The binder covered a patch on a Bacteroidota response regulator receiver domain where the face of a helix lay beside a loop, presenting hydrophobic side chains among polar and acidic ones. It was a nanobody of 126 residues, numbered here sequentially, like the target, rather than by an antibody scheme.

Target sequence: MKKQIVVVEDNYSIRELIEYILEDYQIEVISFGTAGDFRNAMAGVNPDLYLLDIMLPDGNGVDLCQELKAEPASRETPIIMMSAHFDEGQVECGAEDFIAKPFDIDNLISRIEHQIA

Starting binder: EVQLLESGGGEVQPGGSLRLSCAASGFTLSDYIASWYRQAPGKQREWVSTIFNRGLILYAESVKGRFTISRDNAKNTLYLQMSSLRAEDTAVYYCAAAKKIRTIAPDGGFLGYDYWGQGTLVTVKP

Folding the sequences together gives this model.
Amino acid sequence: MKKQIVVVEDNYSIRELIEYILEDYQIEVISFGTAGDFRNAMAGVNPDLYLLDIMLPDGNGVDLCQELKAEPASRETPIIMMSAHFDEGQVECGAEDFIAKPFDIDNLISRIEHQIA
Amino acid sequence: EVQLLESGGGEVQPGGSLRLSCAASGFTLSDYIASWYRQAPGKQREWVSTIFNRGLILYAESVKGRFTISRDNAKNTLYLQMSSLRAEDTAVYYCAAAKKIRTIAPDGGFLGYDYWGQGTLVTVKP
Repeated sequence: MKKQIVVVEDNYSIRELIEYILEDYQIEVISFGTAGDFRNAMAGVNPDLYLLDIMLPDGNGVDLCQELKAEPASRETPIIMMSAHFDEGQVECGAEDFIAKPFDIDNLISRIEHQIA
Repeated sequence: EVQLLESGGGEVQPGGSLRLSCAASGFTLSDYIASWYRQAPGKQREWVSTIFNRGLILYAESVKGRFTISRDNAKNTLYLQMSSLRAEDTAVYYCAAAKKIRTIAPDGGFLGYDYWGQGTLVTVKP
């Protein structure tokens, strides 16, 4: 059974590229370009991992992380935050890991696989 | 010896069309990820479009819906069909090829191309 991840990232090319790369690892991707689109769909998804960009056009990914950790249905699901630069304070939202942009593809895969073993 | 050679640039009126070509020699282009970039005077080089060896095609937002990337494997040539051209499309256009992608840049572009062409100038008249 394929693992599934949710990606919230406003850059279309990055969303498509993540999906393209993860296909080789038998990981299904469901992606959203805004916090709003994700919130509208979140009751209908139950992924193995959330990959959230901190900077979104309609909000902050840290808020999404806190919302997910507050809900019993998603509290135990791993969250990896993506950022344009490292900021240790952002990791304190309850997320399990963090990756900075520009990001190395092998590093991204390694971090995802570590969380969803 | 490896070479990428762009052609098809020129002057065009706003709203006009051009087709750029990038002929590859010394390697099989279809085994590579192939991209177009452009650089306007005084600006940084910016990503335009990429065609992947497994068929994924991506465009920068500024050109989406107006430009079409394609590849002719028999001619070992990459193309960029440009339409609805605007003054801000004026730039030197470069093709590039990479065997694999290693790093994703924050703007959605890529790093680590193996080969670059010398460029062809596109001028959109005011």

At the start, the binder's CDR2 lay along the target helix bearing Ser13, Glu16, Leu17, Tyr20 and Asp24, while CDR3 ran beside the target segment from Pro102 to Ile105. Each variant was made from the best design so far, the incumbent, and compared with it. All structures and outcomes came from computation, not experiment.

## Asn53Pro

Asn53Pro appeared beneficial to predicted binding and was carried forward. Old and new residues alike only grazed target Tyr20, but binder Leu58 gained contact with target Leu17. Proline restricts the backbone, so it may have helped by shaping CDR2.

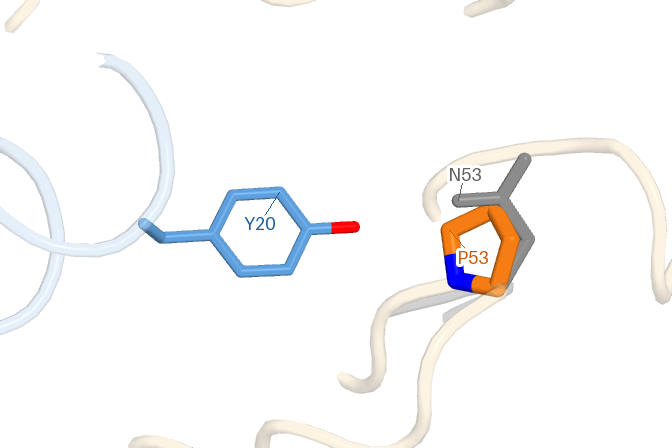
Asn53Pro beside target Tyr20, with the old side chain gray, the new one orange and the target residue blue. Only one of the repeated predictions is pictured each time, with dashes for its possible hydrogen bonds; the text goes by what most predictions agree on, which may be fewer bonds.

## Ile33Asn and Arg102Lys

Ile33Asn and Arg102Lys left the nanobody a stronger predicted binder, and both were kept. In CDR1, Asn33 brushed target Tyr20, where isoleucine had made no steady contact. In CDR3, Lys102 preserved arginine's main-chain hydrogen bond with target Ile105. Binder Ile101 and Phe110 lost their packing against target Ile105 and Leu17, respectively, so the contacts did not explain the gain.

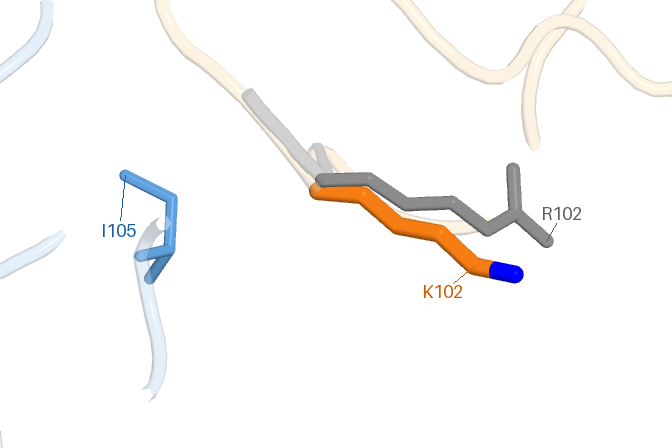
Arg102Lys beside target Ile105.

## Leu56Ile and Ile101Phe

Carrying Leu56Ile and Ile101Phe, the binder was greatly impaired in predicted binding relative to the incumbent. Binder Leu56 had rested against target Glu16 and Tyr20, and binder Ile101 against target Tyr20 and Ile21. The variant could not be placed reliably. Altered branching or added bulk may have spoiled the fit along the helix.

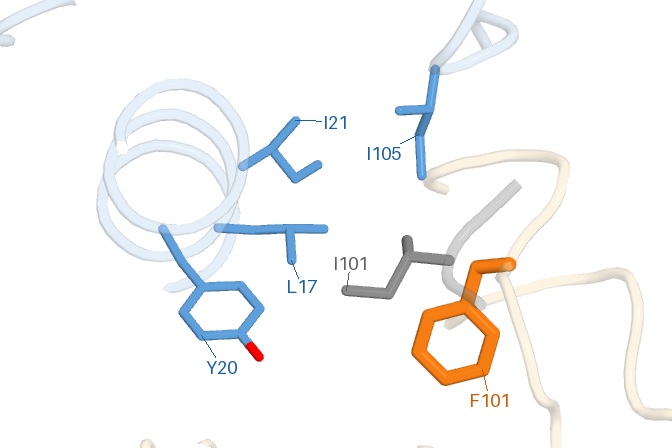
Ile101Phe with target Leu17, Tyr20, Ile21 and Ile105.

## Phe52Trp and Lys100Asn

With Phe52Trp and Lys100Asn on the binder, predicted binding went down against the incumbent. Tryptophan covered target Leu17 and Tyr20 as phenylalanine had, while asparagine gave up lysine's faint contact with target Asp106. Binder Ile101 shifted from target Tyr20 and Ile21 to Ile105, and framework Trp47 left target Ser13. Despite some new contacts, the interface may have settled less favorably.

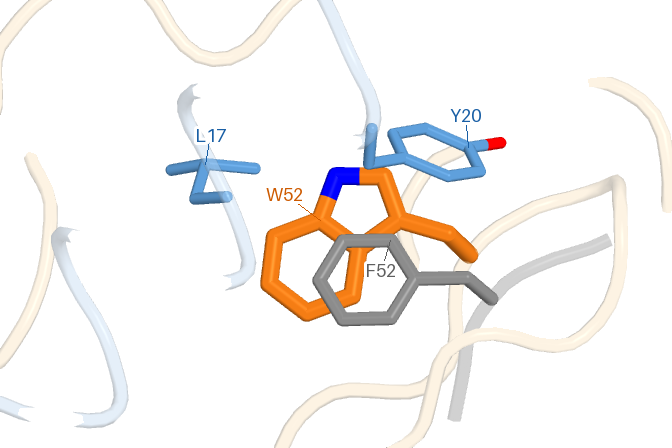
Phe52Trp with target Leu17 and Tyr20.

## Phe52Ile and Pro106Glu

After Phe52Ile and Pro106Glu, the binder showed a predicted gain in affinity and became the incumbent. Binder Ile52 still met target Tyr20 but no longer Leu17, which binder Phe110 now reached. In CDR3, proline had leaned on target Pro102; glutamate instead lay against target Ala84 and Lys101 and made a backbone hydrogen bond to target Asn11. That wider reach may have helped, though neither edit was tested alone.

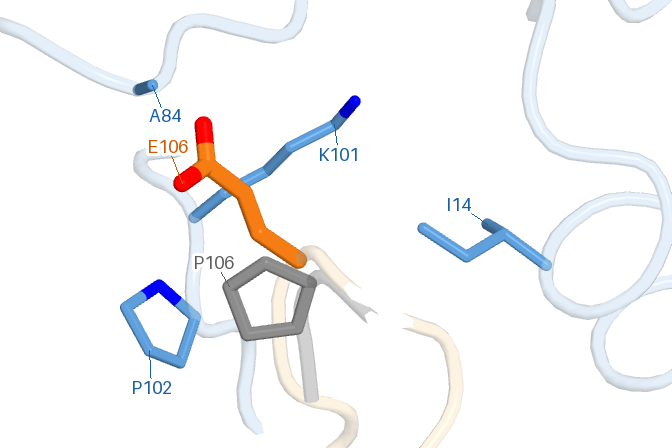
Pro106Glu with target Ile14, Ala84, Lys101 and Pro102.

## Leu56His and Lys100Asp

Leu56His and Lys100Asp together appeared detrimental to predicted binding. Histidine only skimmed target Glu16 and Tyr20, where leucine had fitted closely. Binder position 100 made no steady contact before or after. Looser packing could account for the loss, as could a charge reversal near an acidic surface.

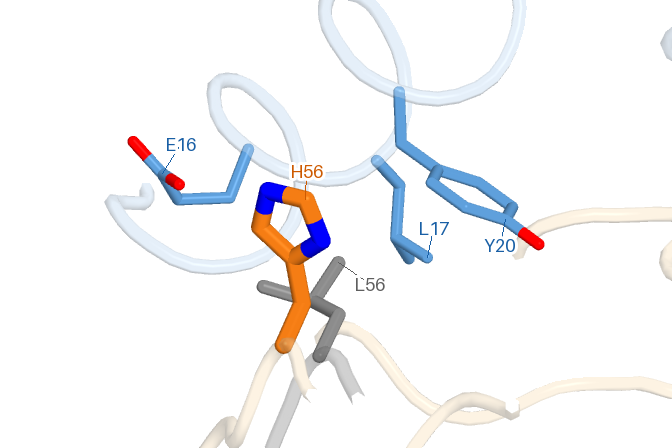
Leu56His with target Glu16, Leu17 and Tyr20.

## Thr103Tyr and Ala105Ser

Thr103Tyr and Ala105Ser left the nanobody a weaker predicted binder. Threonine had contacted target Pro102 and Phe103; tyrosine exchanged Pro102 for target Asp104, to which it also hydrogen-bonded. Serine, like alanine, lightly touched target Ile14 and Pro102. Polar groups must shed water to enter an interface, and the new bond may not have repaid that cost.

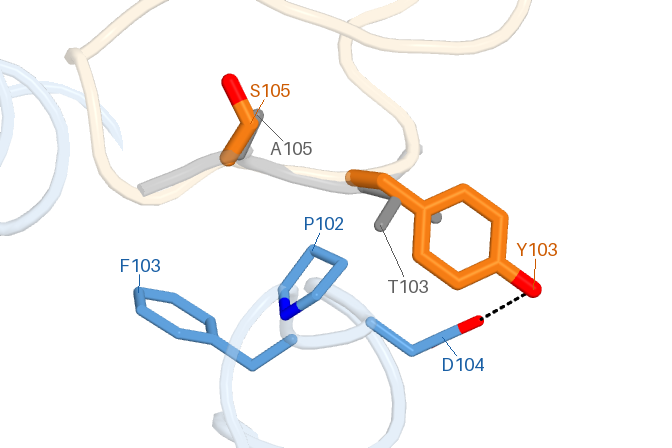
Thr103Tyr and Ala105Ser with target Pro102, Phe103 and Asp104.

## Leu111Val

Carrying Leu111Val, the binder was essentially unchanged in predicted binding, and the incumbent stood. The shorter CDR3 side chain lost leucine's contact with target Pro102, suggesting that this contact contributed little.

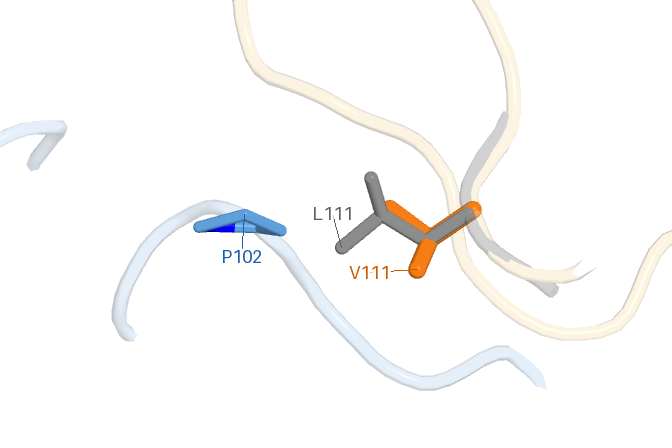
Leu111Val beside target Pro102.

## Arg54Leu and Asp107Ser

Arg54Leu and Asp107Ser sent predicted binding far below the incumbent's. In CDR2, arginine had lain against target Tyr20, hydrogen-bonded to it and formed a salt bridge with target Asp24. Leucine kept none of this. Binder Ser107 gained a backbone hydrogen bond to target Asn11, which aspartate had only brushed, while binder Glu106 lost its own. Removing the arginine was the likelier cause, although it was not isolated.

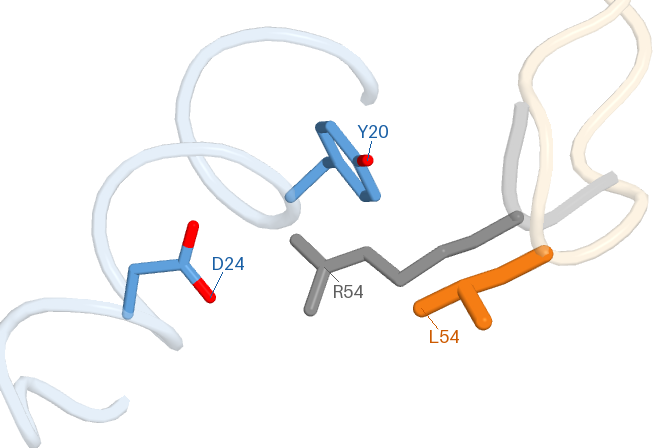
Arg54Leu with target Tyr20 and Asp24.

## Gly108Ile

After Gly108Ile, the binder showed a large loss in predicted affinity. This CDR3 glycine had lain just within reach of target Asn11, Ser13, Ile14 and Leu17, and the variant yielded no dependable bound arrangement. The loop probably passed too close to the helix to admit a bulky side chain, or needed a conformation that favored glycine.

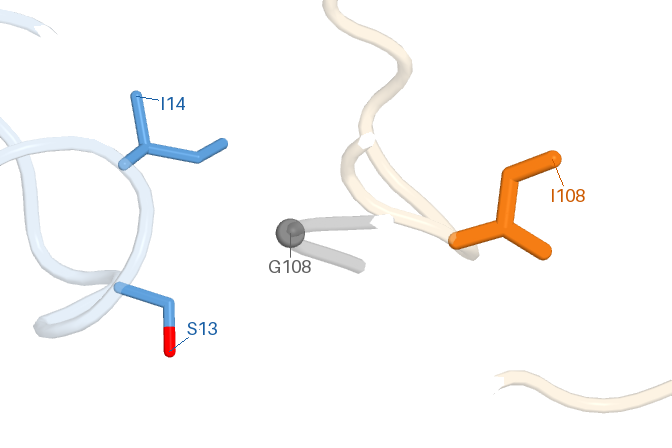
Gly108Ile laid onto the earlier design's pose, with target Ser13 and Ile14.

## Ile52Leu and Ile104Met

Ile52Leu with Ile104Met appeared harmful to computed binding. Leucine retained the contact with target Tyr20. Methionine kept isoleucine's packing against target Leu17, Phe103 and Ile105, along with the main-chain bond to Phe103, and also reached target Ile14. Elsewhere, binder Leu58 parted from target Leu17, and binder Glu106 from target Ala84. Longer reach thus did not ensure a better overall fit.

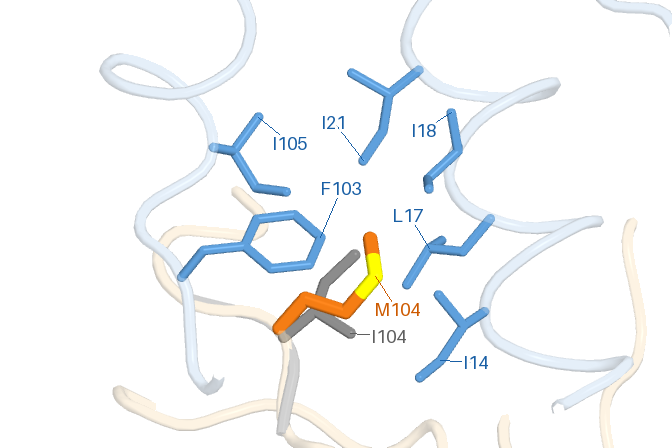
Ile104Met among target Ile14, Leu17, Ile18, Ile21, Phe103 and Ile105.

## Leu56Met and Ile104Leu

Leu56Met and Ile104Leu left the nanobody a far weaker predicted binder. Binder Leu104 kept all of isoleucine's partners, and binder Met56 added target Leu17 to Glu16 and Tyr20. Binder Glu106 again lost target Ala84, but the contacts hardly explained so large a decline. Side-chain shape may have mattered at either edited position.

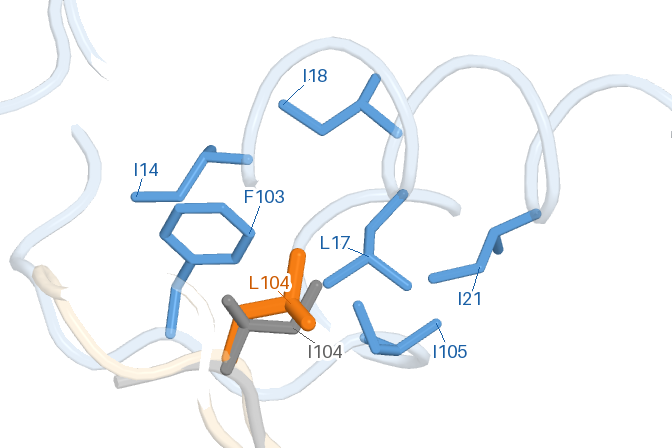
Ile104Leu among target Ile14, Leu17, Ile18, Ile21, Phe103 and Ile105.

## Ile52Tyr and Phe110Leu

Carrying Ile52Tyr and Phe110Leu, the binder was improved in predicted binding and replaced the incumbent. Tyrosine spanned target Leu17 as well as Tyr20, while binder Leu110 kept only a trace of phenylalanine's contact with Leu17. Binder Arg54 traded its hydrogen bond to target Tyr20 for bonds involving the backbone and gained a salt bridge with target Glu23. A better-seated CDR2 may have outweighed the packing lost elsewhere.

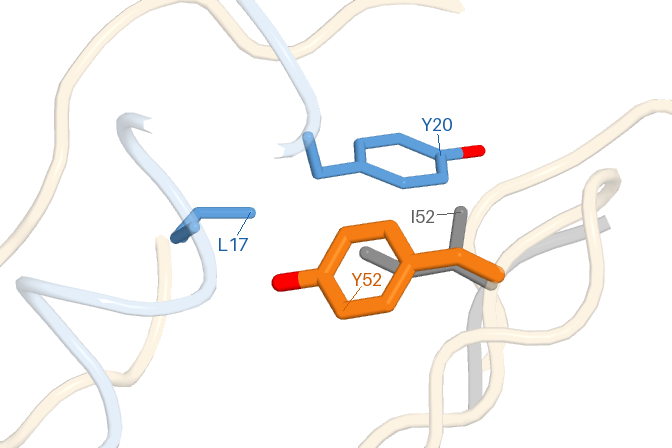
Ile52Tyr with target Leu17 and Tyr20.

## Leu56Ser and Gly108His

With Leu56Ser and Gly108His on the binder, predicted binding fell steeply, and no trustworthy placement emerged. Serine removed the hydrophobic bulk that had covered target Glu16, Leu17 and Tyr20, while histidine put a ring where glycine had skirted the helix. Either could have been responsible.

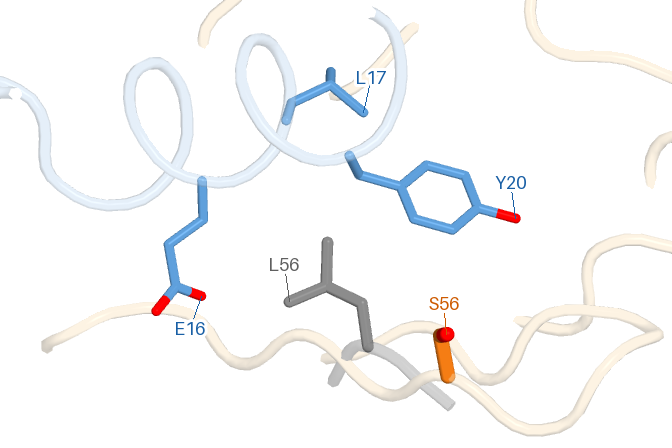
Leu56Ser with target Glu16, Leu17 and Tyr20.

## Pro53Trp and Ile101Trp

After Pro53Trp and Ile101Trp, expected affinity was far below the incumbent's. Proline had grazed target Tyr20, and isoleucine had nestled against target Tyr20 and Ile21. With both tryptophans, the binder's position was uncertain. As with phenylalanine earlier, crowding at binder position 101 was plausible but unproven.

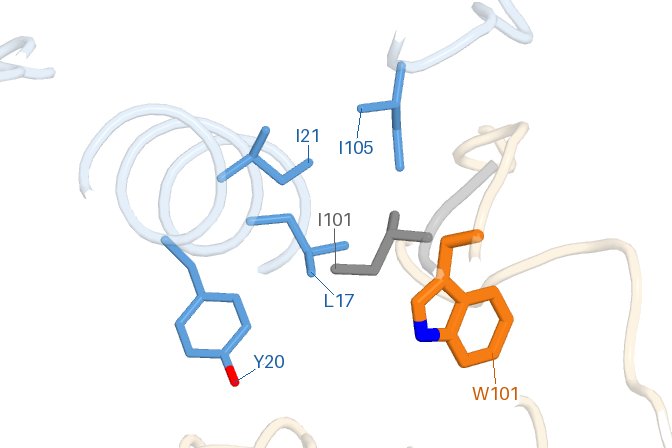
Ile101Trp with target Leu17, Tyr20, Ile21 and Ile105.

## The resulting design

The best design was the variant that introduced Ile52Tyr and Phe110Leu. Relative to the start it carried Ile33Asn, Phe52Tyr, Asn53Pro, Arg102Lys, Pro106Glu and Phe110Leu, and it was predicted to bind far better, through a confidently modelled interface.

Final binder: EVQLLESGGGEVQPGGSLRLSCAASGFTLSDYNASWYRQAPGKQREWVSTIYPRGLILYAESVKGRFTISRDNAKNTLYLQMSSLRAEDTAVYYCAAAKKIKTIAEDGGLLGYDYWGQGTLVTVKP

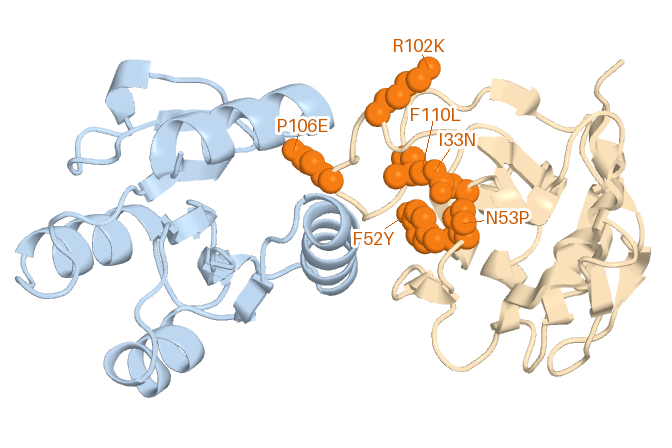
The whole final complex, with the target pale blue, the binder pale orange and side chains differing from the start as orange spheres.

Along the target helix, the predictions favored hydrophobic cover for Leu17, Tyr20 and Ile21, supplied by binder Tyr52, Leu56 and Ile101, with binder Trp47 and Leu58 over target Ser13. They also favored proline at binder position 53 and arginine at 54, opposite target Glu23 and Asp24. Binder position 52 accepted aliphatic or aromatic residues, with no simple rule of size.

In CDR3, they favored main-chain pairing of binder Lys102 and Ile104 with target Ile105 and Phe103, respectively, supported by binder Thr103, Glu106 and Gly108. Binder position 111 tolerated shortening.

The clearest thing to avoid was bulk at binder position 108. On the weaker evidence of paired edits, the predictions also disfavored aromatic rings at binder positions 101 and 103, loss of the arginine at 54, and even conservative replacements for the binder's Leu56 and Ile104.